Fitting an antibody to a charged patch on a bacterial monooxygenase

A leucine on a loop stood out at this site, a greasy spot among the lysines, arginines and glutamates of that loop and the neighbouring helices. It belonged to the target, an antibiotic biosynthesis monooxygenase from Hyphomicrobiales, and the binder was an antibody Fv. All structures and binding effects here came from computation, and none was measured.

Target sequence: MIVEATNYFAKEGLADAVLKQRREASDIRHRLGLAPGLILLKLEGDGPDVRWECRFASREAYEADRAARAASPDFEEARRAMHRLLVKFERHVSMEADAGGHTFQSG

Starting antibody: VH: QVQLVQSGAEMKKPGASVKVSCKASGYTFGFAMMHWVRQAPGQGLEWMGWIIPRLDLTNYAQKFQDWVTMTRDTSINTAYMELRLRSDDTAVYYCAREDLLDSDDLDYDWGQGTLVTVSS VL: DIQMTQSPSFLSASVGDRVTITCRASQGIINDLAWYQQKPGKAPKLLIYAASSLQRGVPSRFGGSGSGTEFTLTISSLQPEDFATYYCQQGRKVPYTFGPGTKVEIK

This is the structural model for those sequences.
């Protein structure tokens, strides 16, 4: 399981604008037939104002998603427009690890 | 080529409102940010606010929060700034479009300005 | 609000001179600073964005530098068409305040 995450650190006063921009990006993903992903808002701590995550069943699925969004002028415009609202942007791609509590019972 | 064409000069009295239009040609509205900036005669530039037309999202300078309304009509690529006028609001009002292009170049285009004169 | 100041307010120079204009912000803005040129009766024209990035179509004699709270615009060899008023503007925090301007006149 591959997880892509983007962390959006808004310019002062613009967290709501960042959220609206991210929602529009997810709407574009939906129109492309892609999973819209999960949008998370900061509740407490020193994290991003807005975070987006999306899970992919395989590397192949992730790469296909990347290709589809790269080929979309709408998505690329939305991606570029987001950066004007931010002081900082982070993108991470990770592989989901087993939590270690998985136990097989055998006779 | 992007052009921003603003409506013509206005003469108004204090207490009246003015609605300045800014029509874009050469591109359709997208996620570009449309700023409104004014300049009183012989004075510097003062930022009033922005609108992102596709999101219908606005952000106003606190000074103008209760006096200005920024709107748009995306079907005719036109942004509007409406201001309830006071005697010190004589100025040239500009719209300005900010957009980041495919090549990471910045587009930044200004309208020609609209003079609003407020006289008693 | 972030206060922006410029120095000098006024400057008289000859064609061929090297001209330096300073802009200061009342709090840190990293590199969210733009420089504009304005001639009488005309709309401003963007010269520099992100403190040091030259806008497309602007002559290479214009340069910007600085970060944090202090920034400079330099014209390496002043040309007749450069006599104008120059404004800085911060883009870090709403309201996006301008400096008061520096008028550059022919000596």
């Amino acid at each position: 399981m591959i997880v892509e995450a983007t962390n959006y650190f808004a310019k002062e006063g613009l967290a709501d604008a960042v959220l609206k921009q991210r929602r529009e990006a997810s709407d574009i993903r939906h129109r492309l037939g892609l999973a819209p992903g999960l949008i998370l808002l900061k509740l407490e701590g020193d994290g991003p104002d807005v975070r987006w995550e999306c899970r992919f069943a395989s590397r192949e699925a992730y790469e296909a998603d990347r290709a589809a969004r790269a080929a979309s002028p709408d998505f690329e415009e939305a991606r570029r427009a987001m950066h004007r609202l931010l002081v900082k942007f982070e993108r991470h791609v990770s592989m989901e690890a087993d939590a270690g509590g998985h136990t097989f019972q055998s006779g | 080529q992007v052009q921003l064409v603003q409506s013509g000069a206005e003469m108004k009295k204090p207490g009246a409102s003015v609605k300045v239009s800014c029509k874009a040609s050469g591109y359709t509205f997208g996620f570009a940010m449309m700023h409104w900036v004014r300049q009183a005669p012989g004075q510097g530039l003062e930022w009033m606010g922005w609108i992102i037309p596709r999101l219908d999202l606005t952000n106003y300078a606190q000074k103008f929060q209760d006096w200005v309304t920024m709107t748009r009509d995306t079907s005719i690529n036109t942004a509007y700034m409406e201001l309830r006028l006071r005697s010190d609001d004589t100025a040239v009002y500009y719209c300005a479009r900010e957009d980041l292009l495919d090549s990471d170049d910045l587009d930044y285009d200004w309208g020609q300005g609209t003079l609003v004169t407020v006289s008693s | 609000d972030i206060q922006m100041t410029q120095s000098p307010s006024f400057l008289s120079a000859s064609v061929g001179d090297r001209v330096t204009i300073t802009c200061r912000a009342s709090q840190g803005i990293i590199n969210d600073l733009a420089w504009y040129q304005q001639k009488p009766g005309k709309a401003p024209k963007l010269l520099i964005y992100a403190a040091s990035s030259l806008q497309r179509g602007v002559p290479s004699r214009f340069g910007g530098s600085g970060s944090g709270t202090e920034f400079t615009l330099t014209i390496s060899s002043l040309q007749p068409e450069d006599f104008a008023t120059y404004y800085c503007q911060q883009g870090r925090k709403v309201p996006y305040t301008f400096g008061p301007g520096t008028k550059v006149e022919i000596k």

Numbering is sequential along each chain, and antibody residues are marked heavy or light. Each design was built on the baseline, the best sequence up to that point.

The first design put leucine in place of heavy Phe31 and glycine in place of heavy Arg54. The phenylalanine had rested on target Gln21, Glu24, Ile28, Glu77, Ala78 and Ala81, and the arginine had formed salt bridges with target Glu24 and Asp74. The outcome was a large predicted loss of binding. No reliable pose emerged, perhaps because packing and charge pairing were disturbed together.

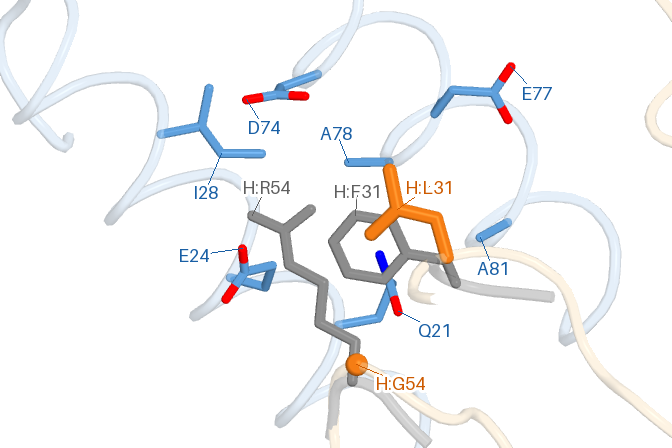
Leucine at heavy 31 and glycine at heavy 54 near target Glu24, Asp74 and Glu77, with old side chains gray, new ones orange and target residues blue. These views use one predicted model apiece and draw its polar contacts as dashes; the description keeps to bonds found in a majority of the models.

Next came arginine in place of heavy Gly30, phenylalanine in place of both heavy Leu101 and light Arg92, and arginine in place of light Lys93. The heavy residues had grazed target Glu77 and Arg80 respectively, while light Arg92 lay against target Val87 and light Lys93 paired with target Glu12. Predicted affinity fell sharply. The complex was too uncertain to single out a cause.

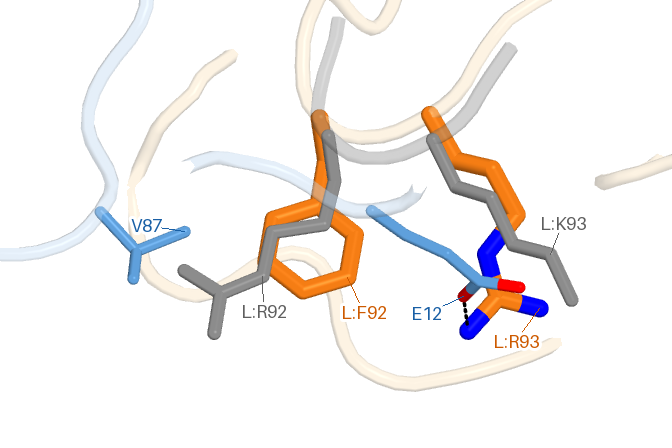
Phenylalanine at light 92 and arginine at light 93, with target Glu12 and Val87.

Glutamate went in place of heavy Gly30, which had skimmed target Glu77, and histidine in place of heavy Phe31, which had covered the helical patch. With this pair, modelled affinity dropped steeply. There was no dependable pose, though an acid placed beside target Glu77 may have been repelled.

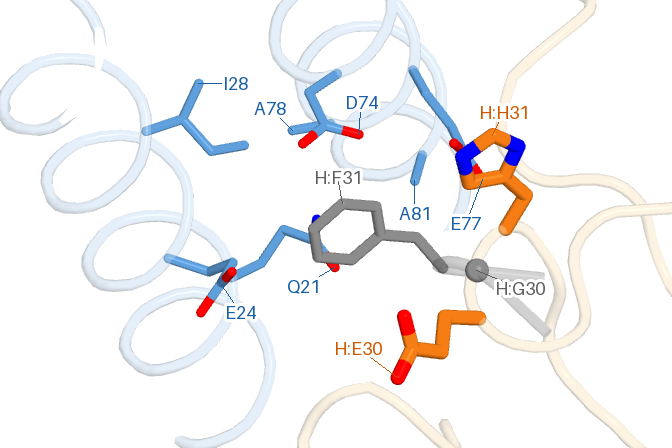
Glutamate at heavy 30 and histidine at heavy 31, overlaid on the baseline pose near target Glu24 and Glu77.

Another design had arginine in place of heavy Leu57, aspartate in place of heavy Asn59, asparagine in place of light Asp32 and leucine in place of light Lys93. Heavy Leu57 had leaned on target Ala17 and Lys20, the next two had brushed target Leu14 and Lys11 respectively, and light Lys93 had bridged to target Glu12. The computed verdict was strongly detrimental. The binding mode was unresolved, but leucine could not have kept that salt bridge.

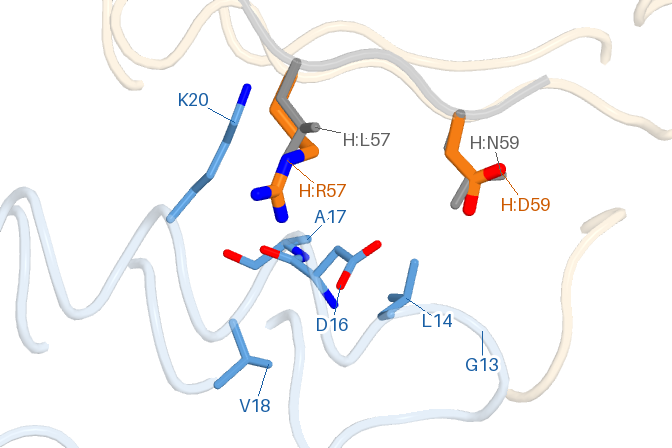
Arginine at heavy 57 and aspartate at heavy 59, overlaid on the baseline pose near target Leu14, Ala17 and Lys20.

Asparagine in place of heavy Gly30 and glutamine in place of heavy Asn59 altered residues that had only just reached target Glu77 and Leu14. The prediction came back as a loss. No trustworthy pose resulted, and those faint contacts did not explain why.

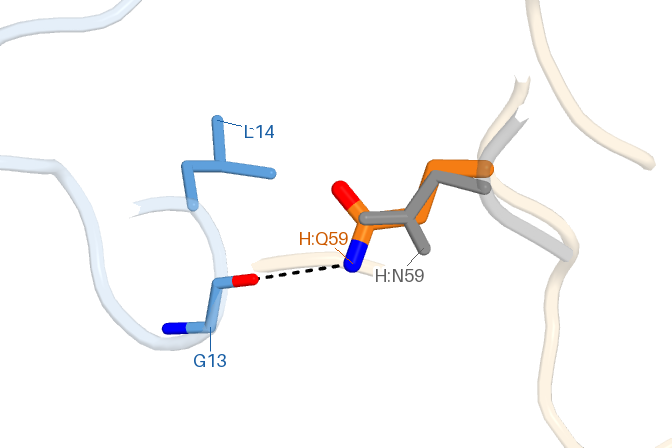
Glutamine at heavy 59, with target Gly13 and Leu14.

Phenylalanine in place of heavy Ile52 came with lysine in place of heavy Arg54 and asparagine in place of heavy Asp102. The isoleucine had grazed target Leu85, the arginine had paired with target Glu24 and Asp74, and the aspartate with target Arg80. The design was flagged for a large predicted affinity loss. Its placement was uncertain, but neutralising the partner of target Arg80 plausibly contributed.

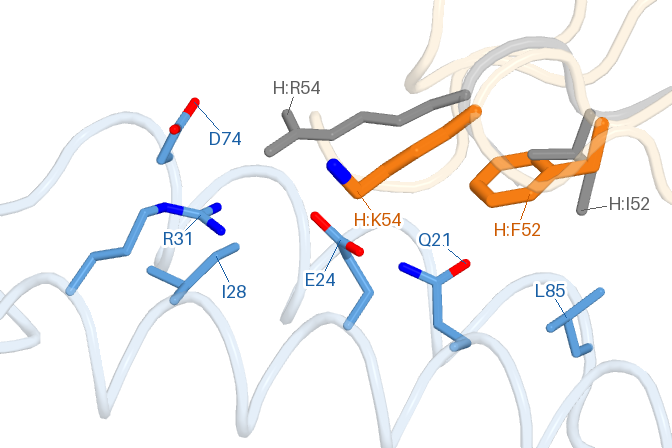
Phenylalanine at heavy 52 and lysine at heavy 54, overlaid on the baseline pose near target Glu24, Asp74 and Leu85.

Threonine then went in place of heavy Asp102, the partner of target Arg80, and asparagine in place of light Gly91, whose backbone had hydrogen-bonded to target Lys11. The outcome was a loss of modelled binding, with no clear pose. Both designs lacking this aspartate had slipped, which suggested that its charge mattered, although neither changed it alone.

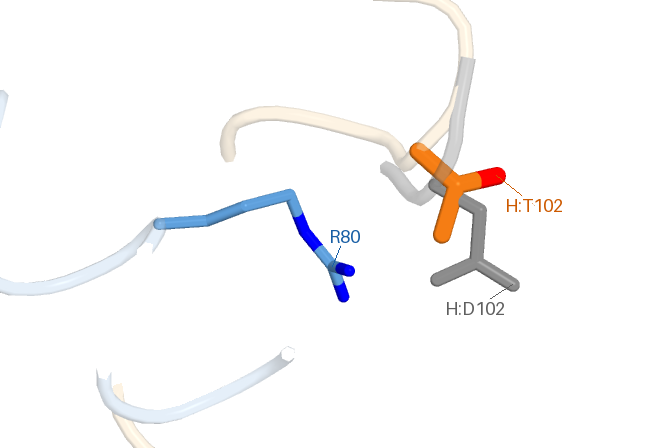
Threonine at heavy 102, with target Arg80.

The next design put arginine in place of heavy Gly30, phenylalanine in place of heavy Leu55, lysine in place of light Arg92 and arginine in place of light Lys93. The glycine had skimmed target Glu77, the leucine had rested on target Lys20, Gln21 and Glu24, and the light pair had met target Val87 and Glu12. Through these substitutions predicted affinity rose, and all four entered the baseline.

In a shifted pose, heavy Arg30 formed a salt bridge with target Glu77, and heavy Phe55 extended the leucine's footprint to target Ala17. Light Arg93 kept the bridge to target Glu12, which light Lys92 merely brushed. Heavy Arg54 gained a hydrogen bond to target Gln21, heavy Leu57 reached target Asp16, and heavy Asp99 made a backbone hydrogen bond with target Arg84, while heavy Phe31 left target Gln21, Glu24 and Ile28. The added charge pair and broader ring probably helped, though both new arginines had also appeared in an earlier losing design.

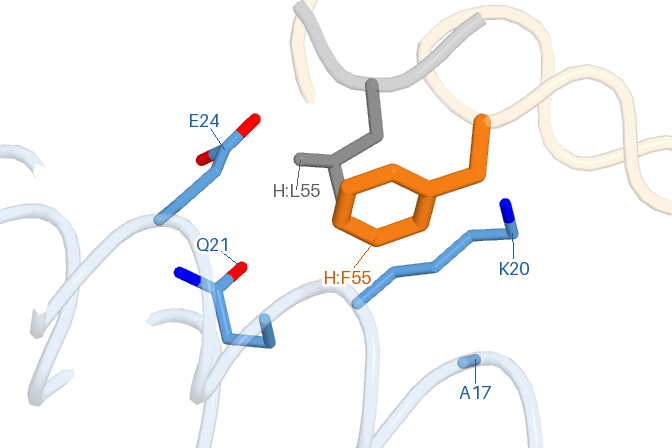
Phenylalanine at heavy 55, with target Ala17, Lys20, Gln21 and Glu24.

Isoleucine went in place of heavy Met33, which had pressed against target Leu14, and arginine in place of light Lys92, which had grazed target Glu12. With these, expected affinity fell a long way, and the pose became unreliable. A shorter, branched side chain may have been unable to reach the leucine as flexible methionine did.

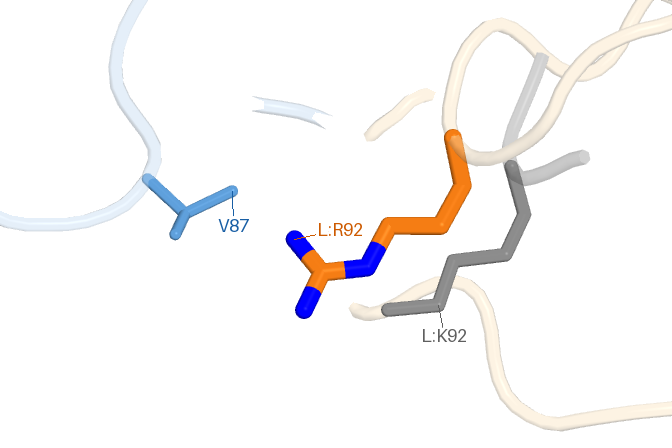
Arginine at light 92, with target Val87.

Arginine in place of heavy Leu57 was paired with phenylalanine in place of light Tyr96. The leucine had covered target Asp16, Ala17 and Lys20, and the tyrosine had lightly touched target Glu12. The computed verdict was heavily detrimental. No convincing complex formed, but both designs with this arginine had suffered, possibly from putting positive charge beside target Lys20.

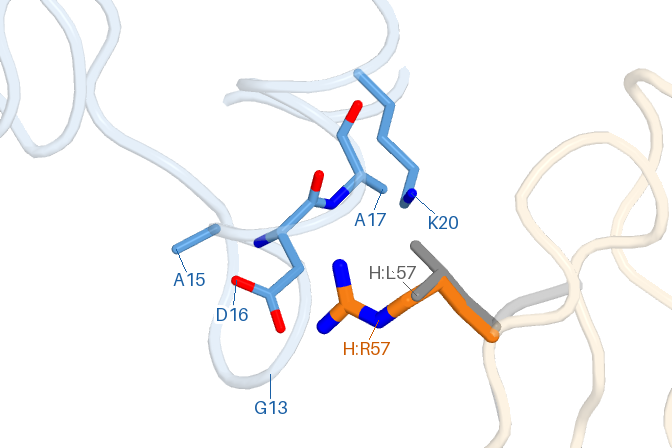
Arginine at heavy 57, overlaid on the baseline pose near target Asp16, Ala17 and Lys20.

Then came isoleucine in place of heavy Phe31, glutamine in place of heavy Phe55 and tyrosine in place of light Arg93. These had engaged, in order, target Glu77 and Ala81, the target helix face from Ala17 to Glu24, and target Glu12. The prediction was a large loss. The pose was unresolved, and giving up two packed rings and a salt bridge at once was a likely cause.

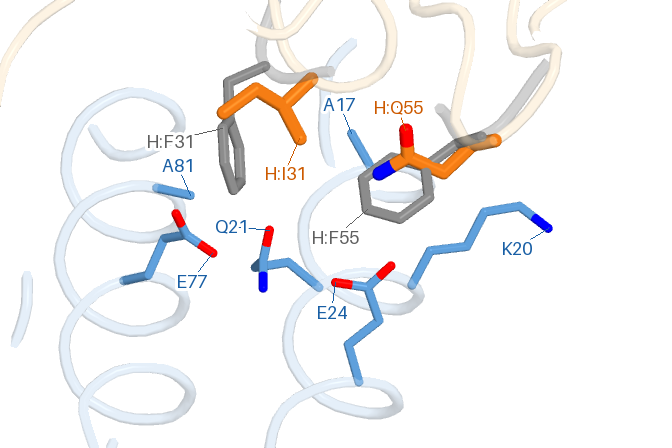
Isoleucine at heavy 31 and glutamine at heavy 55, overlaid on the baseline pose near target Ala17, Gln21, Glu77 and Ala81.

Tyrosine went in place of heavy Phe31, arginine in place of light Gln55 and serine in place of light Gly91. In this baseline only the phenylalanine had made steady contact, with target Glu77 and Ala81. The design was flagged for a predicted affinity gain and became the baseline. Heavy Tyr31 kept the packing and added a hydrogen bond to target Glu77, a natural partner for a hydroxyl. That seemed the likeliest reason, since neither new light residue settled against the target.

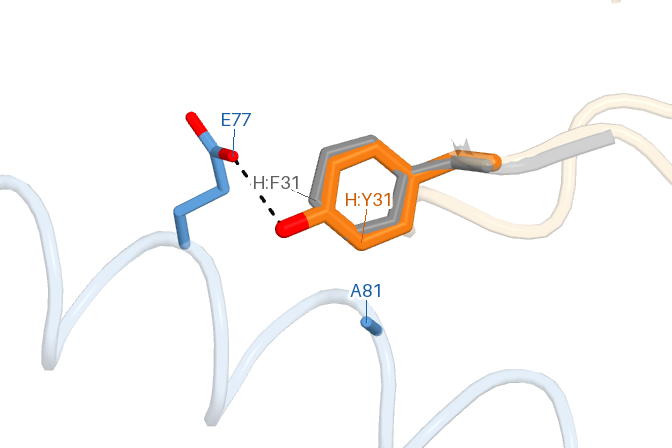
Tyrosine at heavy 31, with target Glu77 and Ala81.

Glutamate in place of heavy Asp105 and leucine in place of light Val94 changed residues with no lasting target contact. The outcome was a gain in modelled binding, and both were carried forward. Heavy Glu105 stayed clear of the target, but light Leu94 lay against target Glu12 and made a backbone hydrogen bond with it. Light Arg93 lost its packing there, and heavy Trp50 picked up target Gly13. The longer leucine probably improved the fit against the target loop.

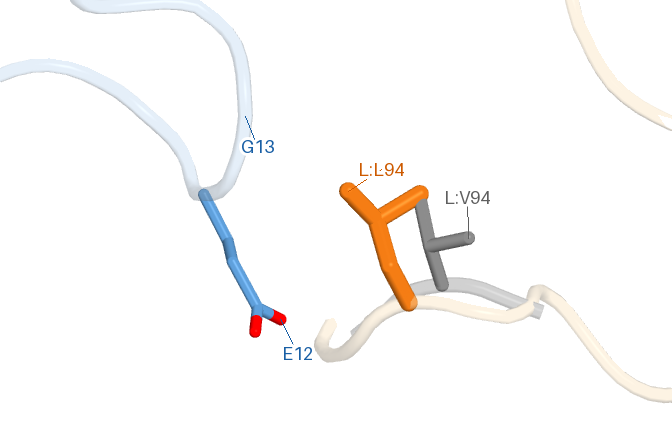
Leucine at light 94, with target Glu12 and Gly13.

A set of reversions put phenylalanine in place of heavy Tyr31, leucine in place of heavy Phe55, glycine in place of light Ser91 and lysine in place of light Arg93. The tyrosine had held target Glu77 and Ala81, and heavy Phe55 target Ala17, Lys20 and Gln21. The serine had no steady partner, and the arginine just reached target Glu12. Predicted affinity fell sharply. No firm pose remained, but the heavy positions had more contact to lose and so looked the likelier cause.

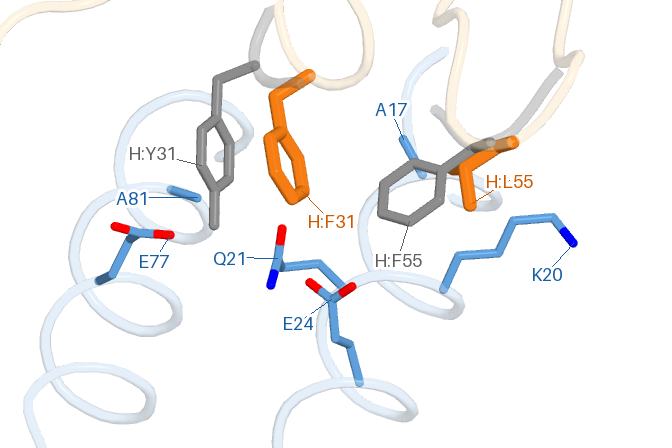
Phenylalanine at heavy 31 and leucine at heavy 55, overlaid on the baseline pose near target Ala17, Gln21 and Glu77.

Lysine went in place of heavy Arg30, by then bridging target Glu24 and Glu77, and glutamate in place of heavy Leu57, which sat on target Asp16, Ala17 and Lys20. With these, computed affinity dropped steeply. Heavy Glu57 paired with target Lys20 but gave up the other two residues, heavy Lys30 held nothing steadily, and heavy Tyr31 lost its hydrogen bond. New bridges from heavy Glu98 and Asp99 to target Lys11 and Arg84 apparently could not compensate.

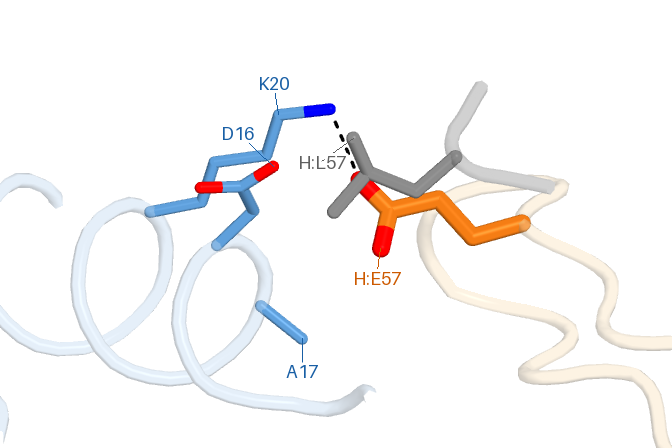
Glutamate at heavy 57, with target Asp16, Ala17 and Lys20.

Phenylalanine in place of heavy Tyr31 came with proline in place of heavy Trp50. The tyrosine had engaged target Glu77 and Ala81, and the tryptophan target Gly13 and Leu14. The predicted verdict was strongly detrimental. The pose moved, heavy Phe31 kept only its packing against target Glu77, and the proline found no partner. Light Leu94 reached target Leu14, but heavy Met33 left it. Proline may have distorted the strand leading into CDR-H2.

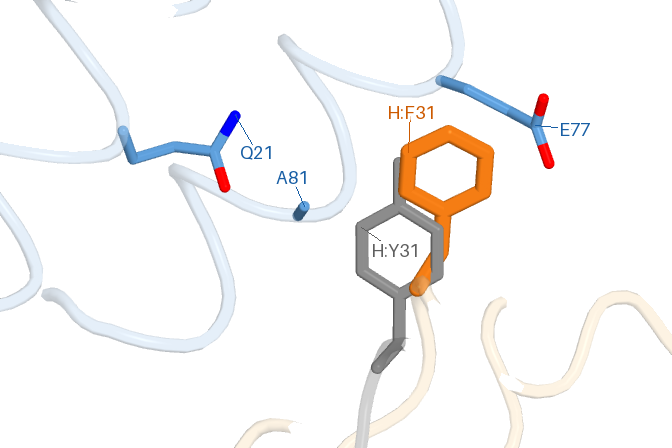
Phenylalanine at heavy 31, with target Gln21, Glu77 and Ala81.

Isoleucine went in place of heavy Met33, a neighbour of target Leu14, and tryptophan in place of heavy Phe55, which had covered target Ala17, Lys20 and Gln21. The prediction was a large loss. The isoleucine hardly reached target Leu14, the tryptophan traded target Ala17 for Glu24, and heavy Tyr31 and Arg54 lost their hydrogen bonds. Too little reach at one position or too much bulk at the other could have been responsible.

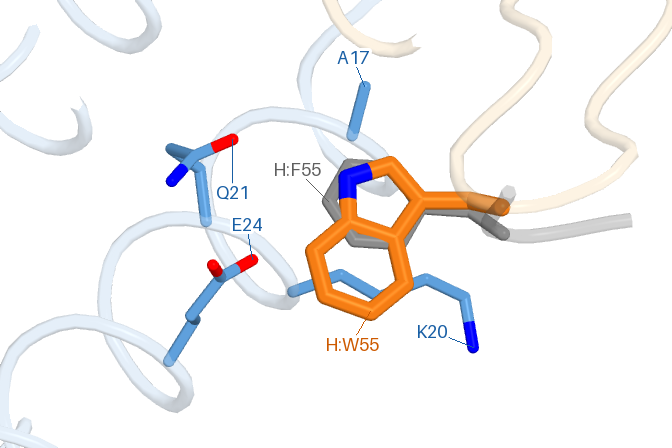
Tryptophan at heavy 55, with target Ala17, Lys20, Gln21 and Glu24.

Arginine in place of heavy Tyr31 came with isoleucine in place of heavy Trp50, changing the residues that met target Glu77 and Ala81, and target Gly13 and Leu14. The design was flagged for a predicted affinity gain, and both substitutions were kept. Their own contacts did not explain it, since heavy Arg31 sat near the like charge of target Arg80 and heavy Ile50 had no steady partner. The benefit may have come from a shift in pose. Heavy Ile52 settled on target Leu14, heavy Met33 moved from there to target Arg84, and heavy Leu100 met target Arg80, although heavy Arg54 and Asp99 lost hydrogen bonds.

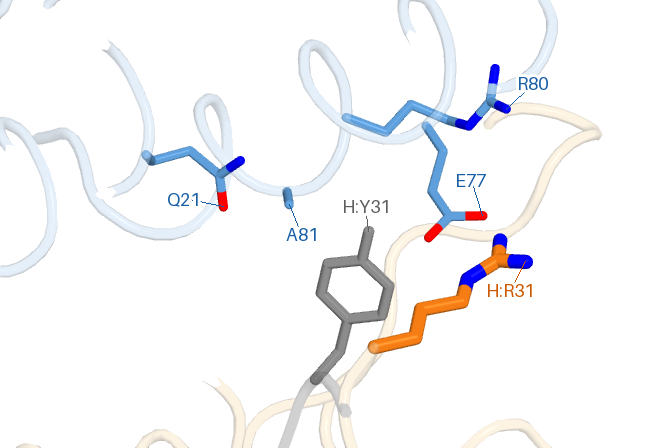
Arginine at heavy 31, with target Gln21, Glu77, Arg80 and Ala81.

That design was the best overall, with a confidently modelled interface and predicted binding far better than at the start.

Final antibody: VH: QVQLVQSGAEMKKPGASVKVSCKASGYTFRRAMMHWVRQAPGQGLEWMGIIIPRFDLTNYAQKFQDWVTMTRDTSINTAYMELRLRSDDTAVYYCAREDLLDSDELDYDWGQGTLVTVSS VL: DIQMTQSPSFLSASVGDRVTITCRASQGIINDLAWYQQKPGKAPKLLIYAASSLRRGVPSRFGGSGSGTEFTLTISSLQPEDFATYYCQQSKRLPYTFGPGTKVEIK

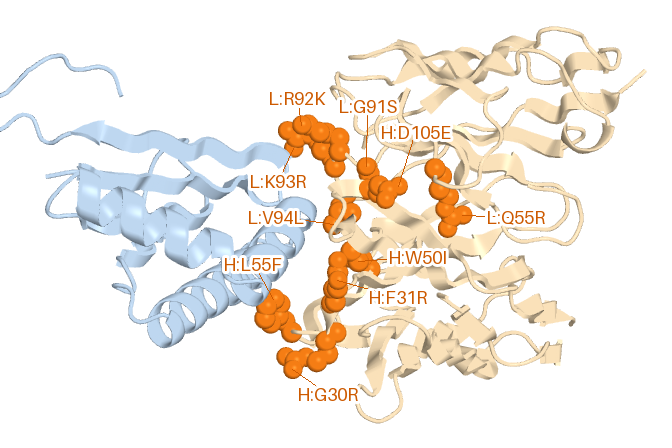
The whole final complex, with the target pale blue, the antibody pale orange and side chains that differ from the start as orange spheres.

The predictions favored nonpolar packing bordered by matched charges. Along the target helix from Asp16 to Glu24, that meant phenylalanine at heavy 55, leucine at heavy 57 and arginine at heavy 54 for the salt bridge. Target Arg80 and Arg84 took acids at heavy 102 and 98, with heavy Met33, Leu100 and Leu106 packed alongside. On the target loop, Leu14 took aliphatic side chains at heavy 52 and light 94, Glu12 paired with light Arg93, and Lys11 hydrogen-bonded to light Ser91 and Tyr96. Heavy 30, 31 and 50 seemed to depend on the pose, and the rings at the last two proved dispensable in one combination.

The predictions went against designs with a charge at heavy 57, isoleucine at heavy 33, proline at heavy 50, or replacements for heavy Arg54, Phe55 or Asp102. Every substitution was tried alongside others, so each of these preferences remained an inference from combinations.